# Shaping a minibinder against a YHS domain protein

The target is a YHS domain-containing (seleno)protein from an unclassified Mesorhizobium, possibly a single domain of it: MLAAPGLARATDLINQSSDGIAIRGYDTVAYFTDAKAVKGSEEFSYTWLGATWHFASAKHRDLFASDPVKYAPQYGGYCSDAMVDGFTANANPEAWRIVEGKLYLNTSQAALLEWELNTAEEIERADFQWGVIKANLTH

The starting design is a 75-residue minibinder: VRFIVFDLTPEEQGPAVEAIVRTLHDPALAALVSGRELLDLRRRKHALYAQDDGSPDSPTARAVRRYQEEVRAAQ

The predicted pose of the binder on its target:
């Protein structure tokens, strides 16, 4: 079906570029293993939830493939602070935090710092909003 | 709406974000504004973050860090 101009898919389940690359090509496993933002390579890729995910090594790709839910960012990789307000905004892969084993991204360092002021409350609100958005996207 | 977004200089961005963050995160201040005004403040905040270079030393990041430290010192 041809989408009307201005009605192009406003929200993908995964925050991805126009060519379908998740999280600007960053290796989301590296946040867990190396505690740093690492750009991946198209050489090590995996397709999941309608996006192509890049990794810095075959090992990281294989870890992701074995448990994508564990290594994928929350809220499809959209900004966690914006998600509190019920909308999707593109994330900056350098603005990240792991809380209780889950990866959260934000649009900037400022947004990340604000989000950390009330992390548990922000997560609770964003979880609710994402549940609504995700339900609409899967139906 | 009176919150027309203008391009702010780096020197203006920090104080602007600080004022918004204080209003949003202090229950006493948040209670003084309407729900529509809170939404407008949130939208303006996100626009200011979008002007940011995203670095940990950006004017907006410094302003939010200063507020974060203030809140924690008051605990």

The site spans two neighboring patches of the target. One holds the acidic Asp81 and Asp85 beside Ala82 and the aromatic Phe87. The other is a helical stretch from Gln109 to Leu117, where Glu114 sits among alanines and leucines. The binder faces them with helices 1, 3 and 4 and the loop before helix 4.

Every structure and every effect on binding described here comes from computation, not from experiment. Each mutant is built from and compared with the current lead, the best design up to that point.

## Helices 1 and 3 and the N-terminal loop

What happens when leucine 24, in the binder's helix 1, is changed to glutamine? Predicted binding is essentially unchanged, and Leu24 stays. The leucine only grazes the target's Glu114, whereas the glutamine hydrogen-bonds to it, and binder Leu39 picks up a contact with target Asp85. Glu114 already has several polar partners, so another may add little.

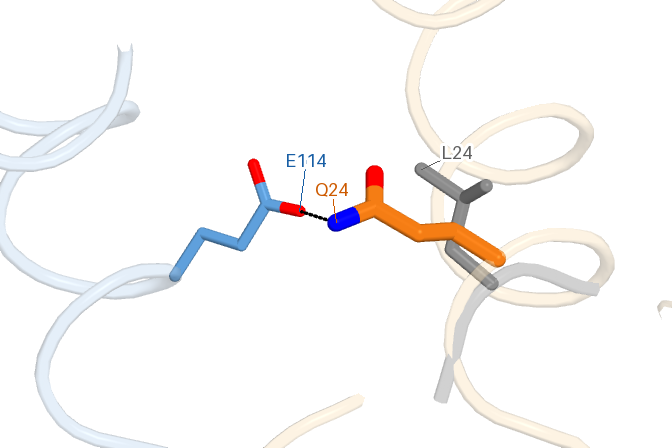
Leucine 24 to glutamine beside the target's Glu114, with the old side chain in gray, the new one in orange and the target in blue. Here and below, any dashes link polar atoms that lie close in one sampled model; some don't hold up in repeat predictions, and the text doesn't count them.

Does arginine 42 to lysine, in helix 3, make a difference? Predicted affinity increases, and this mutant becomes the current lead. Both side chains lie against the target's Asp85 and form a salt bridge with it, and both sit near the like charge of target Arg125. The contacts do not explain the gain, though lysine's more compact charged group may fit this spot better.

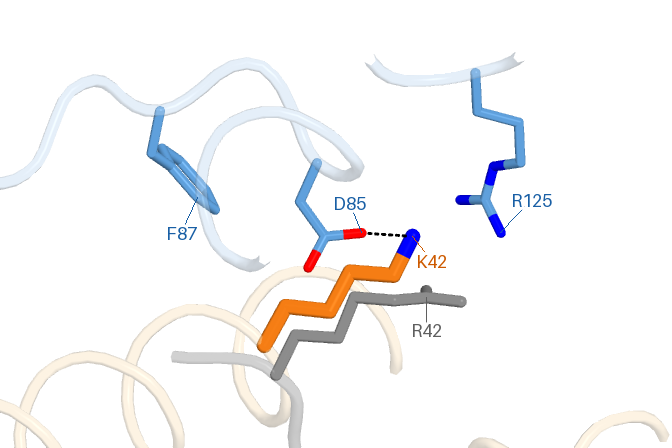
Arginine 42 to lysine, with the target's Asp85, Phe87 and Arg125.

What about phenylalanine 6 to tyrosine, in a loop near the binder's N-terminus? The prediction stays about level, so Phe6 is kept. Neither ring makes lasting contact with the target, which presumably leaves the added hydroxyl with nothing to contribute.

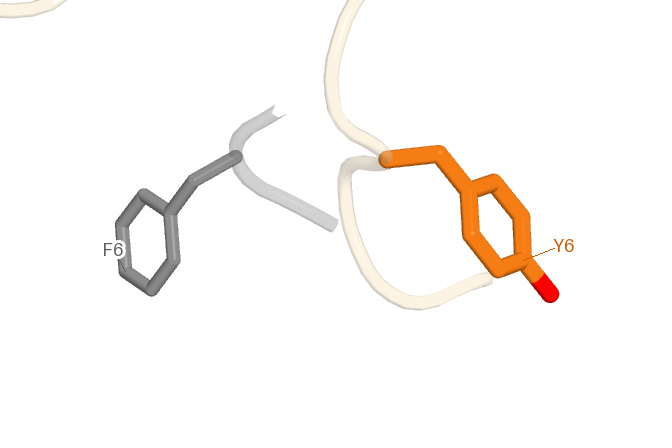
Phenylalanine 6 to tyrosine, with the old binder laid onto the new pose and no target residue near enough to draw.

## Helix 4 and the loop before it

How does the binder respond to proline 56 to alanine in the loop, together with threonine 60 to leucine in helix 4? Predicted binding is improved, and both mutations pass into the current lead. Ala56 rests against the target's Gln109 as the proline did, and Leu60, like the threonine, only brushes target Ala110. Binder Leu39 loses a contact with target Phe87.

Nothing in these contacts accounts for the gain. Leucine favors a helix more than threonine does, and removing proline frees the backbone, so the binder's own shape may be involved. Neither mutation can be credited alone.

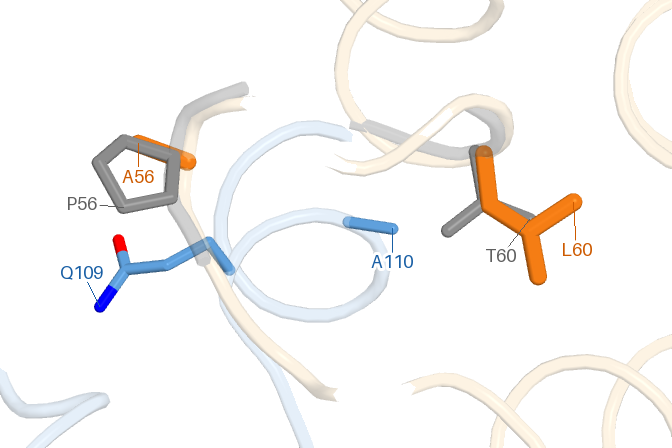
Proline 56 to alanine and threonine 60 to leucine, with the target's Gln109 and Ala110.

Farther along helix 4, what comes of pairing arginine 65 to alanine with glutamine 68 to methionine? The pair is computed to be unfavorable and is dropped. Arg65 lies against the target's Leu113, which alanine hardly reaches. Met68 touches target Glu114 and Leu117 but cannot keep the glutamine's hydrogen bond to the Leu113 backbone. The binder also loses a salt bridge from Lys45 to target Asp85 and the contact of Tyr67 with target Leu117. Uncovering Leu113 could be costly, but either mutation may be responsible.

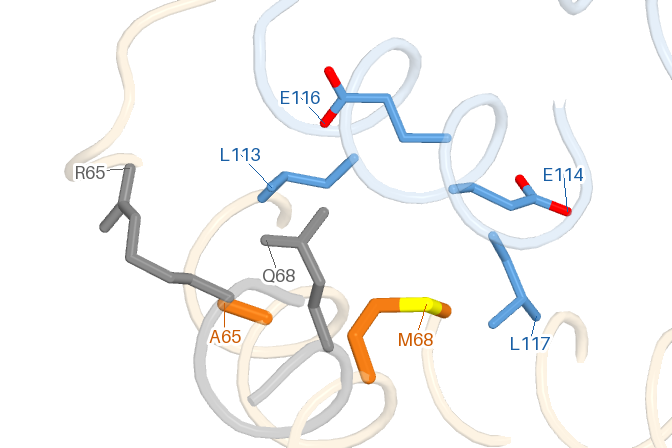
Arginine 65 to alanine and glutamine 68 to methionine, with the target's Leu113, Glu114, Glu116 and Leu117.

## Helix 3 and the acidic residues

What if helix 3 takes both lysine 42 to glutamine and tyrosine 49 to histidine? Predicted binding is greatly reduced, and neither mutation is kept. In the current lead, Lys42 pairs with the target's Asp85, while Tyr49 covers target Ala110 and Ala111 and hydrogen-bonds to Glu114. The mutant cannot be placed reliably on the target, so its contacts are unknown. Removing a charge and shortening a ring may weaken the hold on both patches at once.

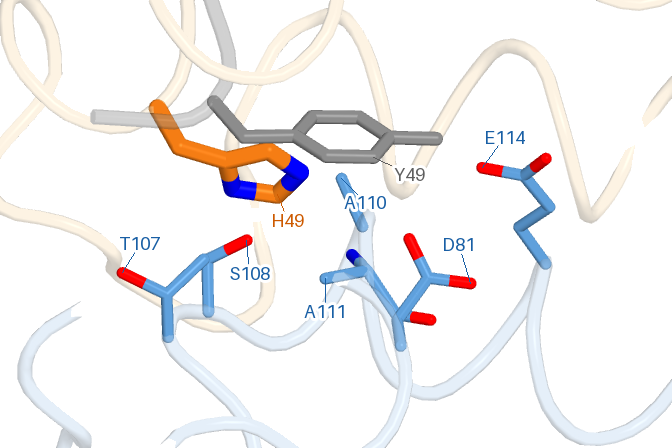
Tyrosine 49 to histidine in the double mutant, laid onto the earlier design's pose, with the target's Asp81, Thr107, Ala110, Ala111 and Glu114.

How does histidine 46 to valine fare in the same helix? It comes out far behind in the prediction, and His46 stays. The histidine ring fits against the target's Asp81, Ala82 and Phe87 and hydrogen-bonds to Asp85. Valine keeps only the Ala82 contact, although binder Tyr49 gains some packing on target Glu114. A short, nonpolar side chain apparently cannot replace a ring that both fills this space and bonds to an acid.

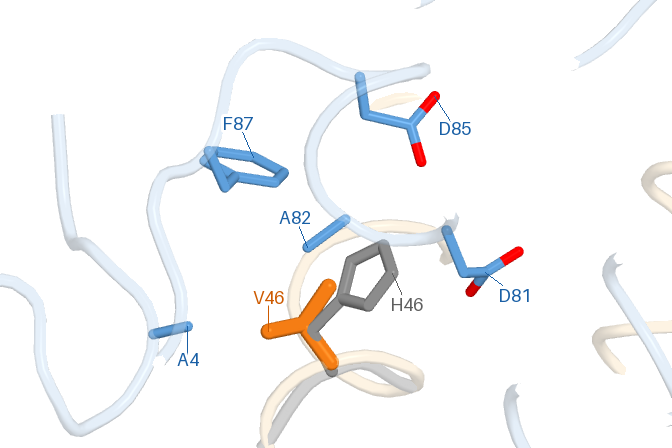
Histidine 46 to valine, with the target's Asp81, Ala82, Asp85 and Phe87.

And arginine 43 to glutamine, also in helix 3? Predicted affinity holds roughly steady, and the current lead retains Arg43. Both side chains lean on the target's Phe87, which suggests that this contact needs some side-chain length but no positive charge.

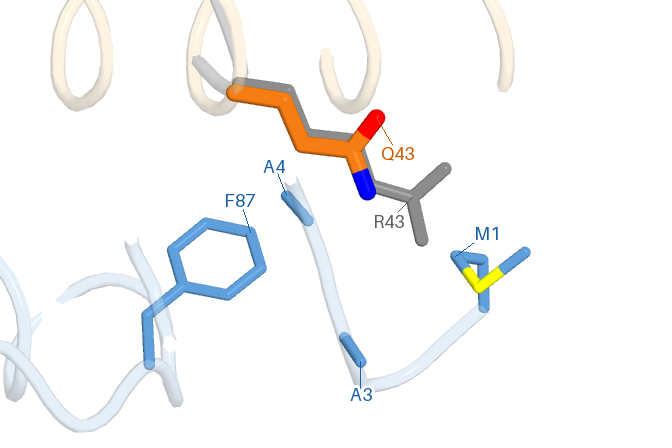
Arginine 43 to glutamine, with the target's Phe87, Met1, Ala3 and Ala4.

## Along the target's Gln109 to Leu117 helix

What does glutamine 68 to alanine do in helix 4? The mutation is computed to be favorable and joins the current lead. Gln68 hydrogen-bonds to the backbone of the target's Leu113 and lies against Leu117, while alanine loses the bond and only skims Leu117. Fewer contacts do not explain a gain, but a small, helix-favoring residue may let the surfaces settle together. This also suggests that losing the same bond was not, by itself, what hurt the Ala65/Met68 mutant.

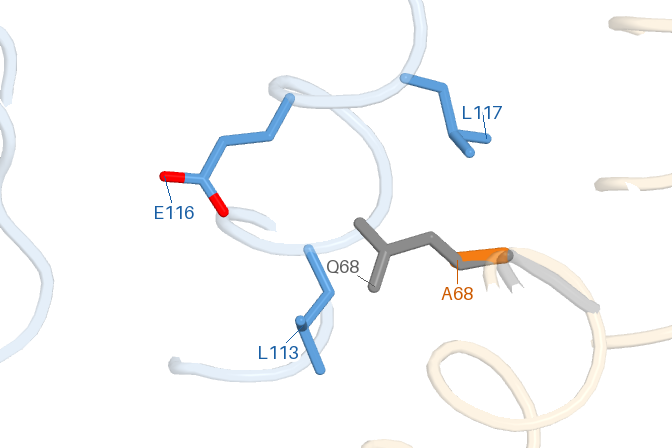
Glutamine 68 to alanine, with the target's Leu113, Glu116 and Leu117.

In the loop before helix 4, what is the effect of glycine 54 to tyrosine? Predicted binding is reduced, so the glycine remains. Gly54 makes a backbone-to-backbone hydrogen bond with the target's Gln109. Tyrosine reaches much more of the target, touching Asn92, Glu94, Ala95, Ser108 and Gln109 and hydrogen-bonding to Gln109 and the Glu94 backbone. However, the bond between the two backbones disappears, as does the contact of binder Ala61 with target Ala110. The new contacts may come at the price of the loop's close fit.

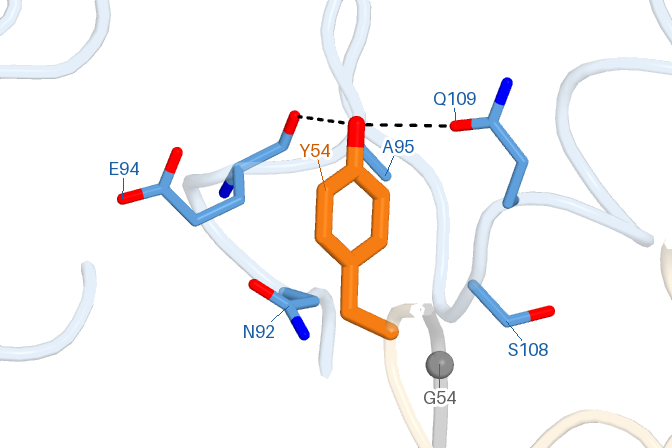
Glycine 54 to tyrosine, with the target's Asn92, Glu94, Ala95, Ser108 and Gln109.

How does glycine 54 to asparagine compare with the current lead? It falls behind in the prediction and is set aside. Asparagine touches the target's Asn92, Glu94 and Gln109, and binder Tyr49 adds packing on target Glu114. A hydrogen bond to the Gln109 backbone replaces the direct backbone pairing. Since side chains of different sizes both lose that pairing, the loop probably relies on a conformation that glycine adopts most easily.

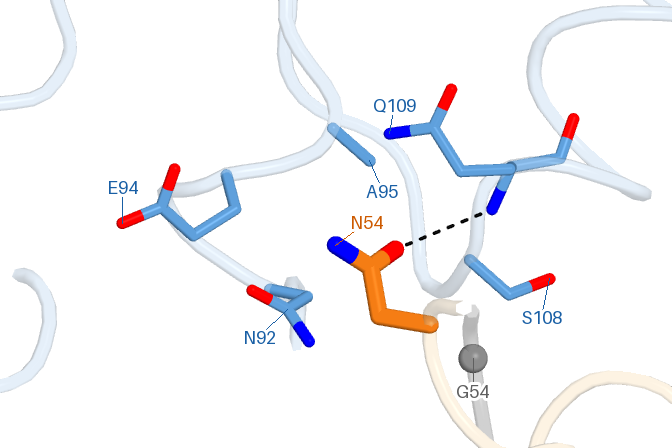
Glycine 54 to asparagine, with the target's Asn92, Glu94, Ala95, Ser108 and Gln109.

What does tyrosine 49 to histidine do on its own in helix 3? Predicted affinity decreases, and Tyr49 is retained. Both rings contact the target's Thr107, Ala110 and Ala111 and hydrogen-bond to Glu114, so the contacts offer no clear cause. The larger tyrosine may cover this shallow surface more fully. The loss is milder than in the Gln42/His49 mutant, hinting that replacing Lys42 added to the damage there.

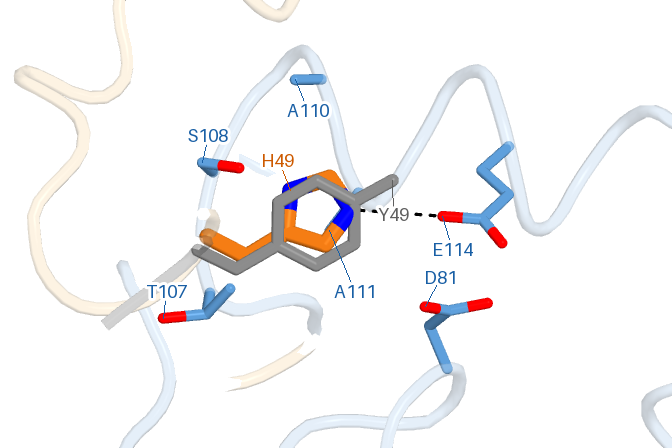
Tyrosine 49 to histidine, with the target's Asp81, Thr107, Ser108, Ala110, Ala111 and Glu114.

What follows from valine 64 to tryptophan in helix 4? The mutation is computed to be strongly unfavorable and is discarded. Val64 nestles against the target's Leu113 and Glu114, whereas the mutant yields no trustworthy model of the complex. The likely reason is that an indole ring is too large for the space between the two helices.

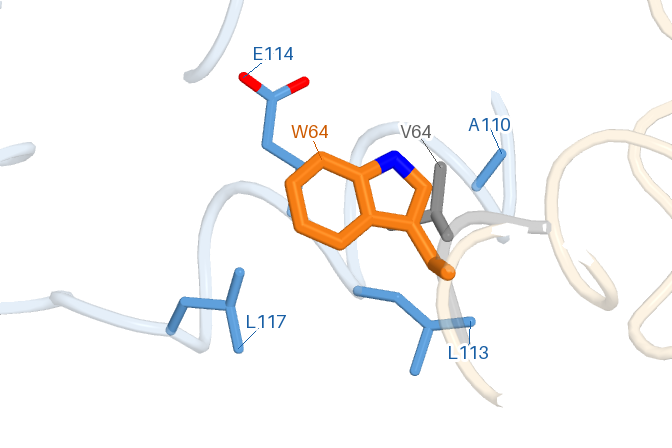
Valine 64 to tryptophan, with the target's Ala110, Leu113, Glu114 and Leu117.

One helical turn earlier, what about alanine 61 to asparagine? Predicted binding drops sharply, and Ala61 stays. The alanine sits against the target's Ala110, but asparagine contacts Gln109 instead, and binder Val64 now touches Ala110. The binder also loses the Gly54 backbone bond to Gln109 and the His25 contact with target Leu117. These scattered changes suggest that a larger, polar group at a close alanine-to-alanine contact shifts the whole binder.

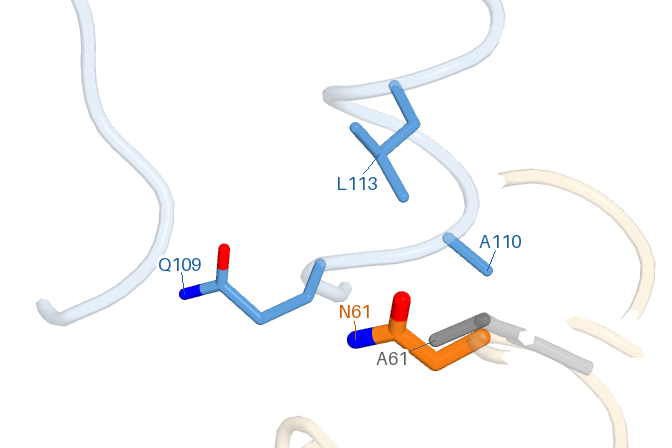
Alanine 61 to asparagine, with the target's Gln109, Ala110 and Leu113.

## Around the target's Glu114 and Asp85

In helix 1, how does valine 21 to tryptophan turn out? This mutant lands far behind in the prediction and is not adopted. Valine touches the target's Glu114, and tryptophan extends to Leu117 as well. Binder Leu39, Tyr49 and Leu60 gain contacts with target Phe87, Glu114 and Ala110, respectively. But binder His25 loses its hydrogen bond to Glu114 and its packing on both Glu114 and Leu117. The big ring appears to displace a neighbor worth more than the added contacts.

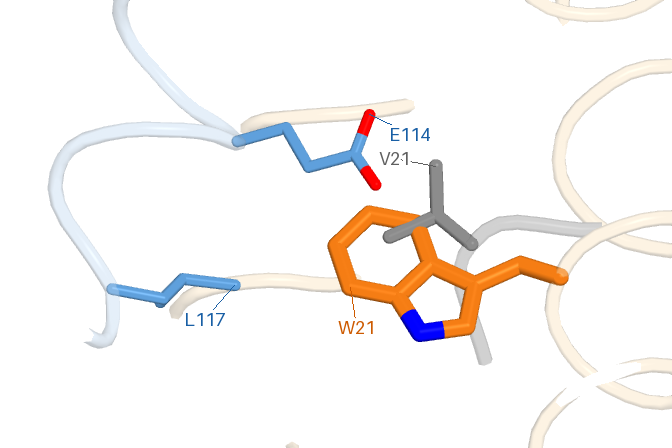
Valine 21 to tryptophan, with the target's Glu114 and Leu117.

What is the result of lysine 42 to tyrosine in helix 3? Predicted affinity goes down, so Lys42 is kept. Tyrosine lies against the target's Asp85 and also reaches Phe87, but it cannot form the salt bridge. Taken with the arginine and glutamine versions, this points to a preference for positive charge opposite Asp85.

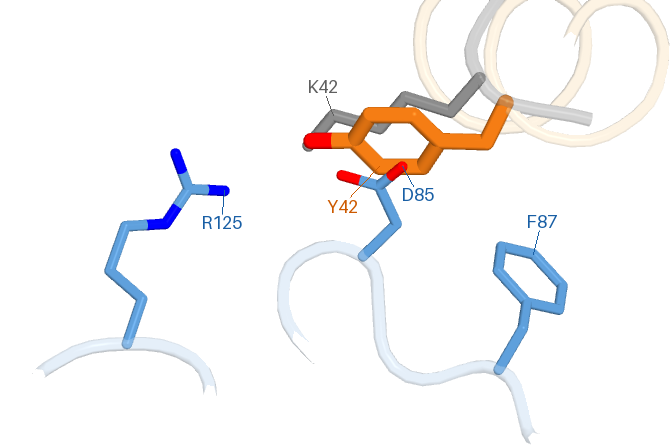
Lysine 42 to tyrosine, with the target's Asp85, Phe87 and Arg125.

And how does valine 21 to phenylalanine do in helix 1? Predicted binding is much reduced, and Val21 remains. Phenylalanine keeps the contact with the target's Glu114, while binder Leu39, Tyr49 and Ala68 gain packing on target Phe87, Glu114 and Leu117. Binder His25 again loses its packing on Glu114 and Leu117, though its hydrogen bond survives. Both aromatic rings disturb His25, so crowding is the likelier shared cause than the loss of that bond.

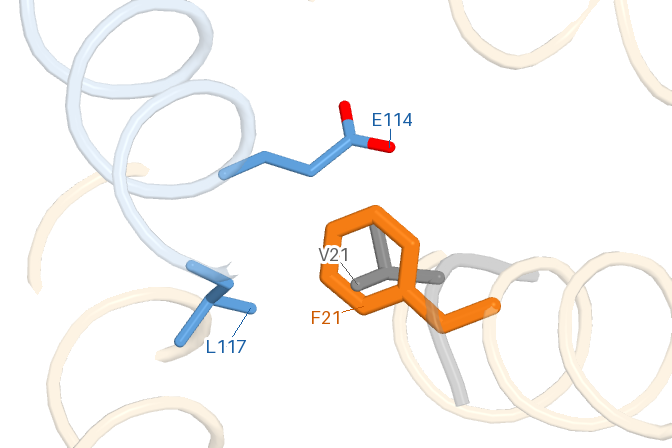
Valine 21 to phenylalanine, with the target's Glu114 and Leu117.

## The interface as a whole

The best design combines arginine 42 to lysine, proline 56 to alanine, threonine 60 to leucine and glutamine 68 to alanine. It comes out far ahead of the start in the prediction, with a confidently modelled interface.

Its sequence is: VRFIVFDLTPEEQGPAVEAIVRTLHDPALAALVSGRELLDLKRRKHALYAQDDGSADSPLARAVRRYAEEVRAAQ

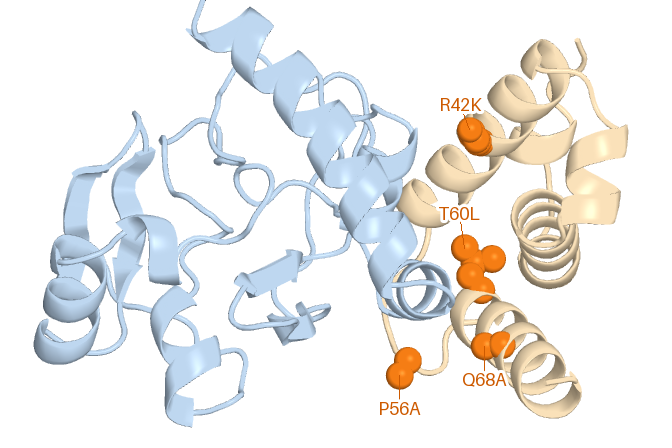
The final complex, with the target in pale blue, the binder in pale orange and the side chains that differ from the start as orange spheres.

Against the target's acidic patch, the predictions favor positive charge and a polar ring. Binder Lys42 pairs with Asp85, and His46 bonds to that acid while covering Asp81, Ala82 and Phe87. Binder Lys45, never mutated here, forms salt bridges with Asp81, Asp85 and Glu114, linking the two patches.

Along the target's helix, they favor a close fit. Binder Tyr49 and His25 hydrogen-bond to Glu114, with compact residues nearby: valine at 21 and 64, alanine at 61 and 68. Gly54 allows backbone pairing with target Gln109, while Arg65 and Tyr67 cover target Leu113 and Leu117. Binder Ala56 and Leu60 are favored as a pair, and positions 6, 24 and 43 tolerate the substitutions tried.

The predictions argue against large aromatics at binder positions 21 and 64, a larger polar group at 61, side chains at 54, smaller residues at 46 and 49, and losing the charge at 42. On this target, they favor preserving the snug fit and the partners of Asp85 and Glu114 over reaching for extra contacts.